An aspartate flanked by valine and proline stood out near the C terminus of the target, a ricin B lectin domain-containing protein from Streptomyces. It placed a negative charge on an otherwise largely uncharged surface facing an antibody Fv. Every structure and binding outcome here came from prediction, and nothing was measured.

Target sequence: MSNGVLSTYAATGSYVMVNYYRASGGSLTARLGHERNGTNSWWAYENMSTVPRHYSQQRSLTASCSVIIGKLYTSSGATYATPPVDPC

Starting Fv: VH: QVQLVQSGAEVKKPGSSVKVSCKASGYTSTKLAISWVRQAPGQGLEYLGYIVISENVTNYNEKFKGRVTITADKSTSTAYMELSSLRSEDTAVYYCARHLLRGSPSYGLDVWGQGTMVTVSS VL: DVVMTQSPLSLPVTLGQPASISCRSSQSLLTFLGENLLNWFQQRPGQSPRRLIYKASNRDSGVPDRFSGSGSGTDFTLKISRVEAEDVGVYYCMQAATLLFTFGQGTKLEIK

Predicted complex (target, then binder):
């Protein structure tokens, strides 16, 4: 069952925001992250057990027009990803 | 005007592999990405995966468990889909489609190739 | 996986009359920015699919204005205001909200 929506927003290739809009589900410990040029970059694990809730992380990146894939990685080892975003 | 031209029909035996090509022409601007979709006779559309050609970024439908490999040749703007360990249920028309990436105003699969019939029979 | 469910699966329509095709998603396709990530396709007999609608309601260039898309979240509709003979074919919705896209089963439109 789908527990929420993962999305990625990027602008000009120097900024990324990864969002998880969680609507349902039980206990969850997970981290948001992104992939660009084959390299994963992760934020820290956080407790995402509260629903409904918007979990979000953002950062500046070295400028690039390469596609960015937003990710959610759970403590149980599952990985979820957004469609690739063209930041330019 | 973007056009996608696919390779010709194939007849294959079970257990073999097929590699279908999709050449893009007439585009002028954004990153070229190609999705692959198949349609068994009389059936609906099934998504296989995609490639962002310039960056060689790929993702595959898990249903095929590593039997699908999508590659590209950036210099010729050509994508390839290879399906291995063919079974009779893989008999289908295989389409490529231009995959306008997220961030594009008209996101989705806007232009489709003519299709390639792959027949798997003993 | 996001499941896309179309209804009806078979749609006989009298020439010149309206037609309506429903598509339901097992999860919301609405983004934070208010976009619904859904495409509609037409596949005429013997032809490749052709995109009609992107982001639920935007017609592609060259698509007649008798085609319109509407809906949000999980429920979407494709309407043809007056069916013409050339509209015969199968219509598919597709969600584009996840890494791998998924299609509805298709709705076969026929002139009765």
């Amino acid at each position: 069952m789908s527990n929420g929506v993962l999305s990625t927003y990027a602008a000009t290739g120097s900024y990324v925001m990864v969002n998880y809009y969680r609507a349902s589900g039980g206990s969850l410990t997970a981290r948001l992250g992104h992939e660009r040029n084959g390299t994963n970059s992760w934020w820290a694990y956080e407790n995402m057990s509260t629903v409904p809730r918007h979990y979000s992380q953002q950062r500046s990146l070295t400028a690039s027009c390469s596609v960015i894939i937003g990710k959610l990685y759970t403590s149980s080892g599952a990985t979820y990803a957004t469609p690739p975003v063209d930041p330019c | 005007q973007v056009q996608l031209v696919q390779s010709g029909a194939e007849v294959k035996k079970p257990g073999s592999s097929v590699k279908v090509s999709c050449k893009a022409s007439g585009y002028t601007s954004t990153k070229l990405a190609i999705s692959w979709v198949r349609q068994a006779p009389g059936q609906g559309l099934e998504y296989l995966g995609y490639i962002v050609i310039s960056e060689n970024v790929t993702n595959y439908n898990e249903k095929f468990k590593g039997r699908v490999t999508i590659t590209a040749d950036k210099s010729t703007s050509t994508a390839y889909m290879e399906l291995s360990s063919l079974r009779s249920e893989d008999t289908a028309v295989y389409y490529c489609a231009r995959h306008l990436l997220r961030g594009s105003p008209s996101y989705g699969l806007d232009v489709w190739g003519q299709g390639t019939m792959v027949t798997v029979s003993s | 996986d996001v499941v896309m469910t179309q209804s009806p699966l078979s749609l006989p329509v009298t020439l010149g009359q309206p037609a309506s095709i429903s598509c339901r998603s097992s999860q919301s396709l609405l983004t934070f920015l208010g976009e619904n990530l859904l495409n509609w396709f037409q596949q005429r007999p013997g032809q490749s699919p052709r995109r009609l609608i992107y982001k639920a309601s935007n017609r592609d260039s060259g698509v007649p204005d008798r085609f319109s898309g509407s809906g949000s979240g999980t429920d979407f509709t494709l309407k043809i205001s007056r069916v013409e003979a050339e509209d015969v074919g199968v219509y598919y919705c597709m969600q584009a909200a996840t890494l791998l896209f998924t299609f509805g089963q298709g709705t076969k439109l026929e002139i009765k």

Numbering is sequential along each chain; antibody residues are marked VH or VL, and unmarked residues belong to the target. In the starting model the aspartate, Asp86, formed a salt bridge with VH Lys31. Other VH residues covered Val67 and Pro84, while VL reached Tyr9, Tyr21, Ala81 and Thr82. Each mutant was made from, and compared with, the best design so far, called the template.

The first mutant changed VH Lys31 to His and VH Tyr50 to Val. Besides pairing with Asp86, the lysine had touched Val67 and hydrogen-bonded to the Cys65 backbone, and the tyrosine had rested on Pro84. Predicted binding was reduced. The complex could not be modelled reliably, so the cause remained open.

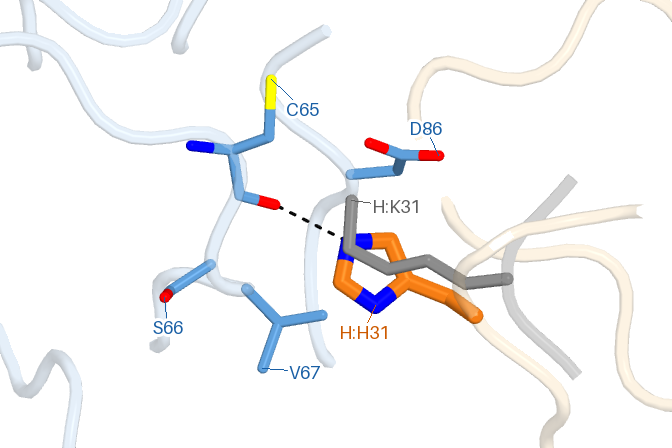
VH Lys31 to His beside Cys65, Ser66, Val67 and Asp86, with the old side chain gray, the new one orange and target residues blue. In every panel, a dashed line is a polar contact in that particular model; the text follows the consensus of the predictions, so the two can differ.

In CDR-H3, VH Leu101 to Tyr was paired with VH Arg102 to Val. The leucine had lain against Pro84 and Asp86, while the arginine had made main-chain hydrogen bonds to both and touched Val85. This mutant ranked far lower. Its placement was uncertain, but a larger ring beside a β-branched residue may have disturbed the backbone pairing.

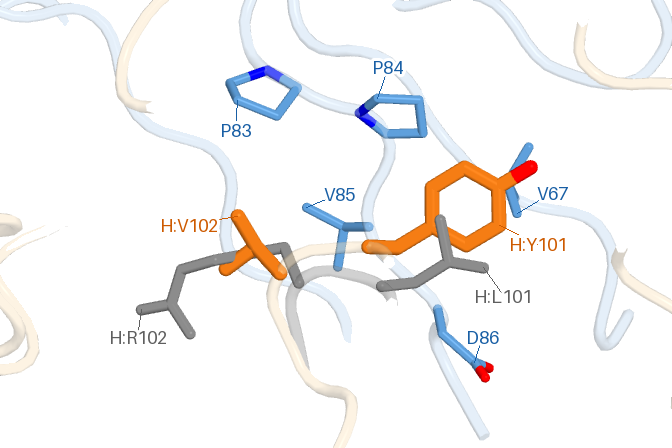
VH Leu101 to Tyr and VH Arg102 to Val, with Val67 and Pro83 through Asp86.

VH Lys31 to His was next combined with VL Leu33 to Phe, altering the salt-bridge partner of Asp86 and a leucine that touched Tyr9. The pair was predicted to be strongly deleterious. Again no dependable structure emerged. Histidine, shorter and mostly neutral, would probably replace lysine poorly, although that edit was never tested alone.

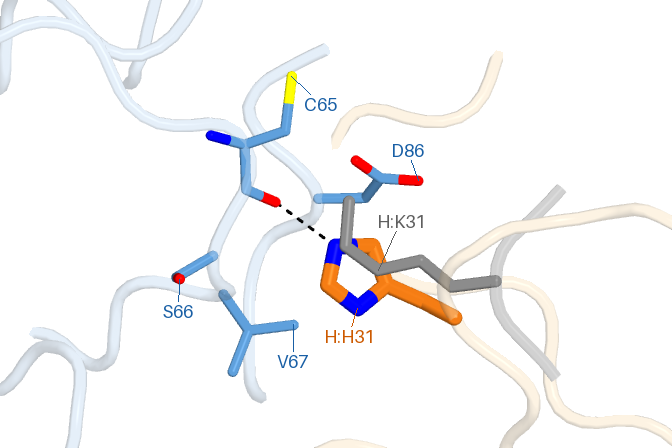
VH Lys31 to His, shown with Cys65, Ser66, Val67 and Asp86.

A single edit in CDR-L3, VL Leu99 to Gln, replaced a side chain lying against Ala81 and Thr82. The modelled interaction became much stronger, and this mutant became the template. Glutamine kept both contacts, reached Pro83 and hydrogen-bonded to the Thr82 backbone, though VL Phe32 lost touch with Tyr9. The amide probably satisfied an exposed main-chain group, as leucine's side chain could not.

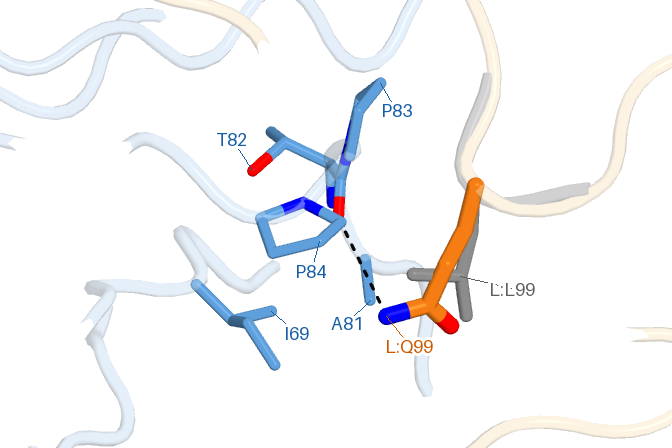
VL Leu99 to Gln among Ile69, Ala81, Thr82, Pro83 and Pro84.

VH Tyr50 to Asp exchanged the CDR-H2 ring on Pro84 for a short carboxylate. Predicted binding was greatly reduced. The aspartate found no lasting partner, and VL Gln99 lost its hydrogen bond and its packing with Thr82 and Pro83. Aromatic faces pack well against proline, and this one may also have steadied the neighbouring VL contacts.

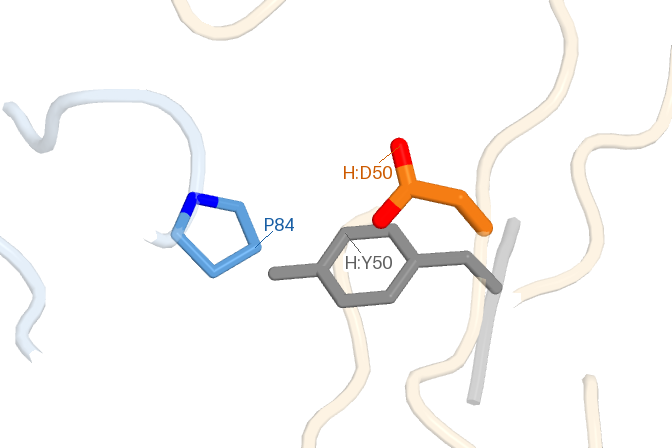
VH Tyr50 to Asp opposite Pro84.

VL Ser28 to Phe and VL Leu30 to Asp altered CDR-L1 positions that had no consistent contact with the target. Together they were expected to help, and both were carried forward. Each new residue only grazed Val5; VL Phe32 regained Tyr9, while VL Gln99 lost its hydrogen bond. These shifts did not clearly explain the gain.

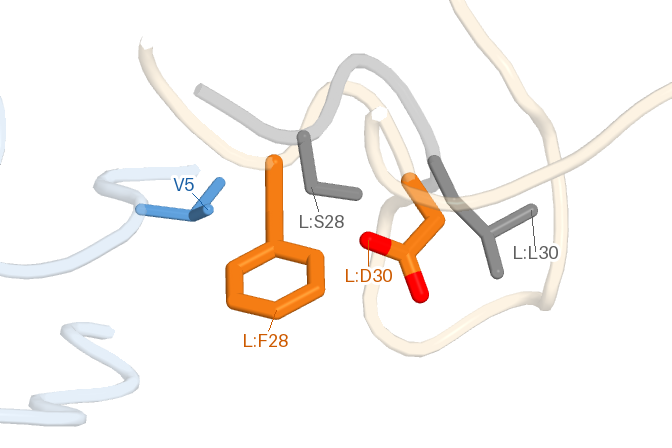
VL Ser28 to Phe and VL Leu30 to Asp near Val5.

VL Ala96 to His enlarged a residue at the fringe of Pro83. The edit was predicted to be roughly neutral, and the template was kept. Histidine remained just as peripheral. Elsewhere VH Leu101 gained a backbone hydrogen bond to Asp86 and VH Lys31 lost its salt bridge, among other shifts that may have cancelled out.

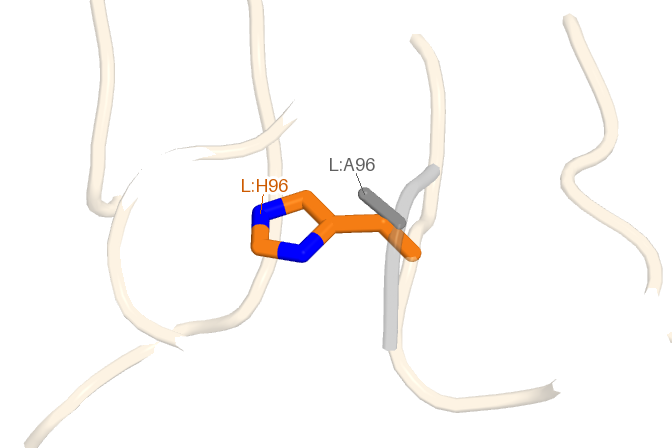
VL Ala96 to His, with no target residue near enough to be drawn.

VL Phe32 to Ile came with VL Thr98 to Asn. The phenylalanine had packed against Tyr9 and Tyr21, whereas the threonine had merely brushed Pro83. The modelled interaction became much weaker. Isoleucine scarcely reached Tyr21, and asparagine made only glancing contacts with Val5, Leu6 and Pro83. Lost aromatic packing was a plausible cause, though the edits were not separated.

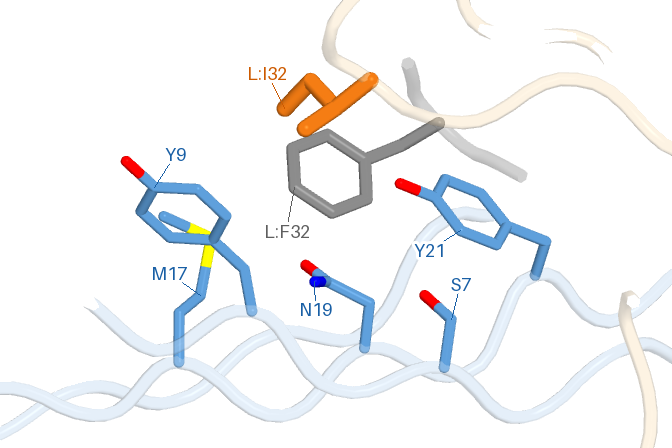
VL Phe32 to Ile facing Tyr9, Met17, Asn19 and Tyr21.

VH Gly103 to Arg was combined with VL Ala96 to His, at positions that had lightly touched Asp86 and Pro83, respectively. Predicted binding was improved, and both edits entered the template. The arginine lay along Tyr9, Ala10 and Ala11 and paired its backbone with that of Ala10. CDR-L1 gained contacts at the target's N terminus, although the Asp86 salt bridge was lost. Since the histidine stayed marginal and had been neutral alone, the arginine probably supplied the gain by engaging another strand.

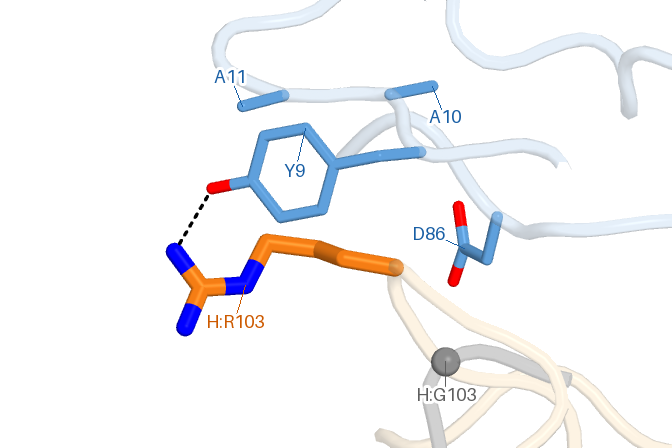
VH Gly103 to Arg with Tyr9, Ala10, Ala11 and Asp86.

On this template, VH Tyr50 to Asp was joined by VL Phe101 to Thr. The first ring had covered Pro84 and the second had skimmed Pro83. The mutant ranked lower. Neither replacement held a contact, although VL His96 settled against Pro83. The result was consistent with Pro84 favoring an aromatic partner.

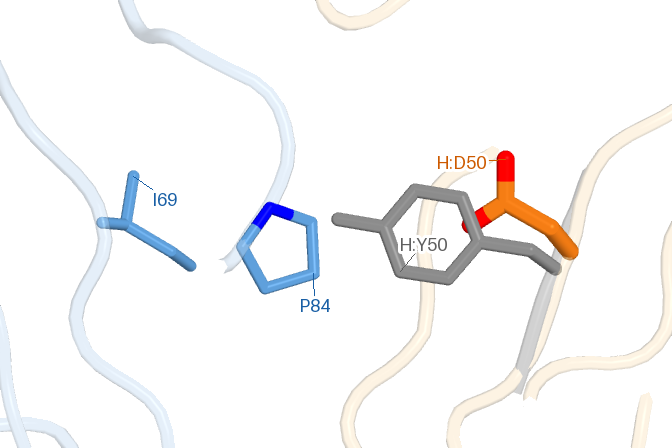
VH Tyr50 to Asp near Ile69 and Pro84.

VH Arg103 to Gly and VL Phe32 to Leu changed the residue spanning Tyr9 to Ala11 and a ring that by then rested on His54. The combination was expected to hurt. Leucine still touched His54, while glycine made a backbone hydrogen bond to Asp86 and left the Ala10 strand. Losing that strand was the likelier reason, though the leucine may have contributed.

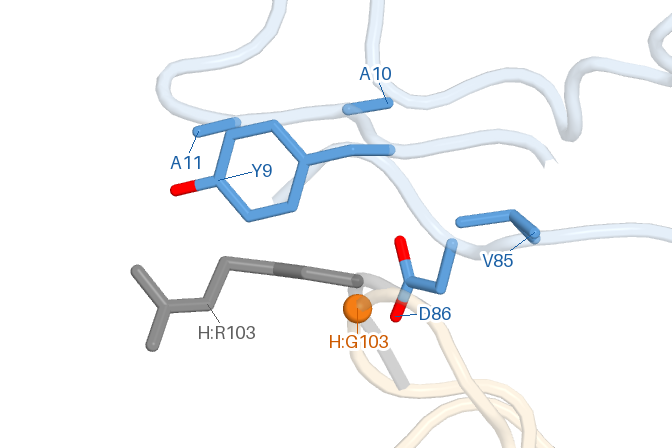
VH Arg103 to Gly with Tyr9, Ala10, Ala11, Val85 and Asp86.

VH Leu101 to Phe, made alone, replaced an aliphatic contact with Pro84. Predicted binding was sharply reduced. The ring touched both Pro84 and Val85, but the adjacent VH Arg102 lost its main-chain hydrogen bond to Asp86. Extra bulk probably pushed the backbones apart, which would also fit the earlier tyrosine at this position.

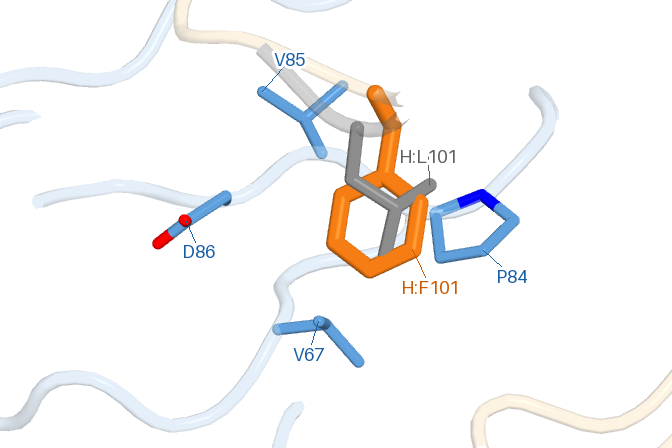
VH Leu101 to Phe beside Val67, Pro84, Val85 and Asp86.

VH Tyr50 to Leu and VL Asp30 to Asn altered the ring on Pro84 and a residue just within reach of Val5. This pair ranked far below the template. Leucine still met Pro84, asparagine had no stable partner, and nearby CDR-L1 contacts rearranged. The contacts did not readily explain so large a drop, but leucine may have been a poor substitute for a flat aromatic face.

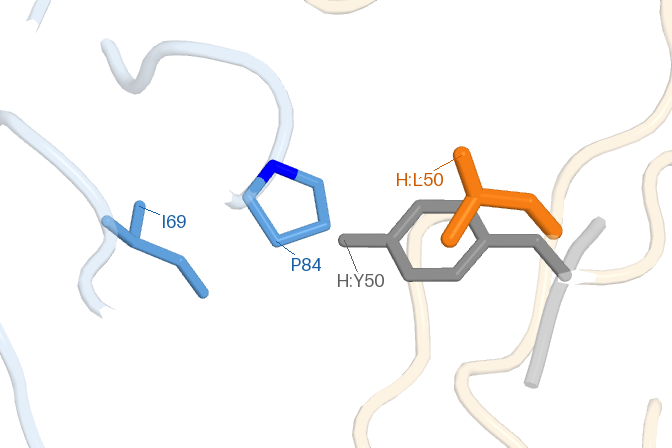
VH Tyr50 to Leu near Ile69 and Pro84.

Another mutant combined VH Val57 to Tyr, VH His99 to Phe, VL Asp30 to Leu and VL Gln99 to Ile. The valine had packed against Val67 and the glutamine against Ala81 and Thr82; the histidine and aspartate had only brushed Pro83 and Val5, respectively. The set was predicted to be beneficial and became the template. VH Tyr57 met Ile69, and VL Ile99 packed against Ala81 and paired with its backbone. VL Leu30 grazed Val5 and Tyr21, VH Phe99 had no persistent target contact, and the Asp86 salt bridge returned. Better nonpolar packing may have helped, but no single edit could be credited.

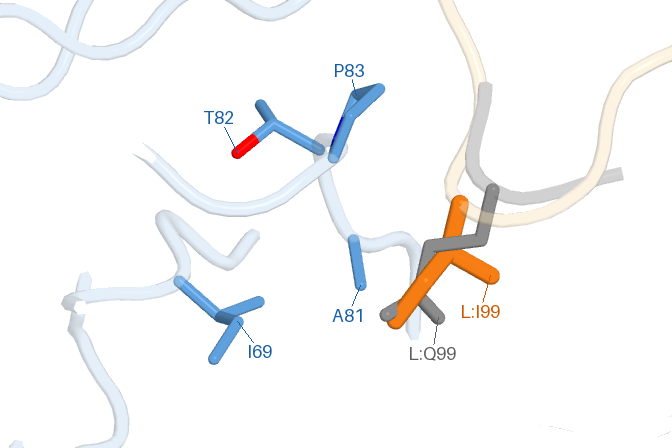
VL Gln99 to Ile among Ile69, Ala81, Thr82 and Pro83.

VL Phe32 to Asn replaced a ring now surrounded by Tyr9, Asn19, Tyr21 and His54. The modelled interaction weakened. Asparagine kept Asn19 and His54 and hydrogen-bonded to the latter, but lost both tyrosines. The polar bond apparently did not repay the aromatic packing.

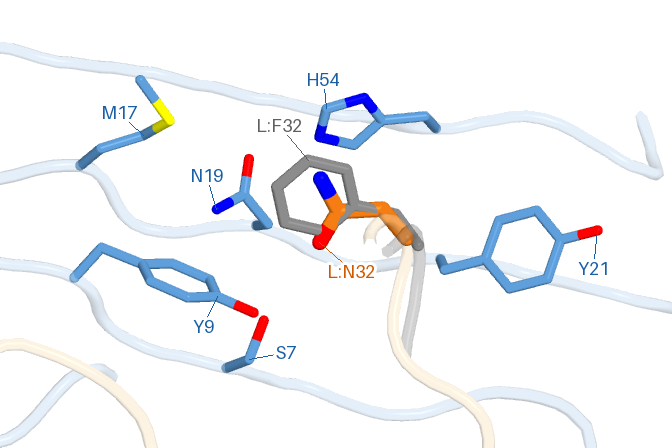
VL Phe32 to Asn facing Tyr9, Asn19, Tyr21 and His54.

The best design overall was therefore the template produced by the four-edit mutant, which ranked far higher than the start. It differed from the start by VH Tyr57, Phe99 and Arg103 and by VL Phe28, His96 and Ile99, and its interface was predicted with confidence.

Final Fv: VH: QVQLVQSGAEVKKPGSSVKVSCKASGYTSTKLAISWVRQAPGQGLEYLGYIVISENYTNYNEKFKGRVTITADKSTSTAYMELSSLRSEDTAVYYCARFLLRRSPSYGLDVWGQGTMVTVSS VL: DVVMTQSPLSLPVTLGQPASISCRSSQFLLTFLGENLLNWFQQRPGQSPRRLIYKASNRDSGVPDRFSGSGSGTDFTLKISRVEAEDVGVYYCMQHATILFTFGQGTKLEIK

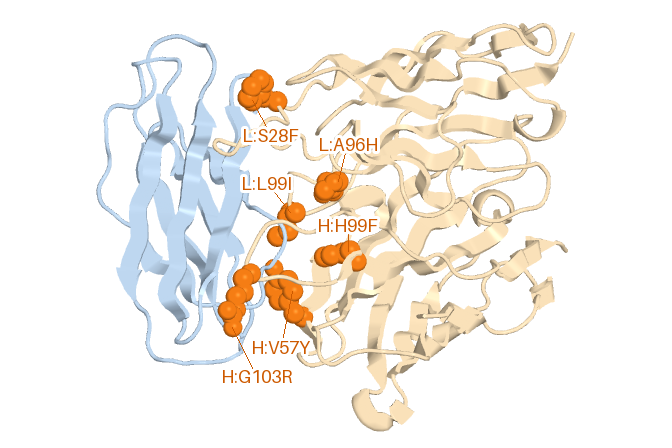
The final complex, with the target pale blue, the Fv pale orange and side chains that differ from the start as orange spheres.

The predictions favored a binder that followed the target's C-terminal segment closely: an aromatic VH Tyr50 on Pro84, an aliphatic VH Leu101 against Val67 and Pro84, and the VH Arg102 backbone paired with Asp86. A cationic VH Lys31 suited that aspartate, although its salt bridge came and went. VH Glu55 bonded to the Val67 backbone and VH Tyr57 covered Ile69, but neither was tested alone.

Further out, the models favored a long VH Arg103 reaching Ala10, Thr12 and the target's C terminus, and an aromatic VL Phe32 among Tyr9, Tyr21 and His54. VL Phe28 came to lie along the target's N terminus. Beside Ala81, glutamine at VL position 99 ranked well above leucine, and isoleucine was accepted in company with other edits. The predictions argued against a ring at VH position 101, against non-aromatic residues at VH position 50 or VL position 32 and, less certainly, against histidine at VH position 31.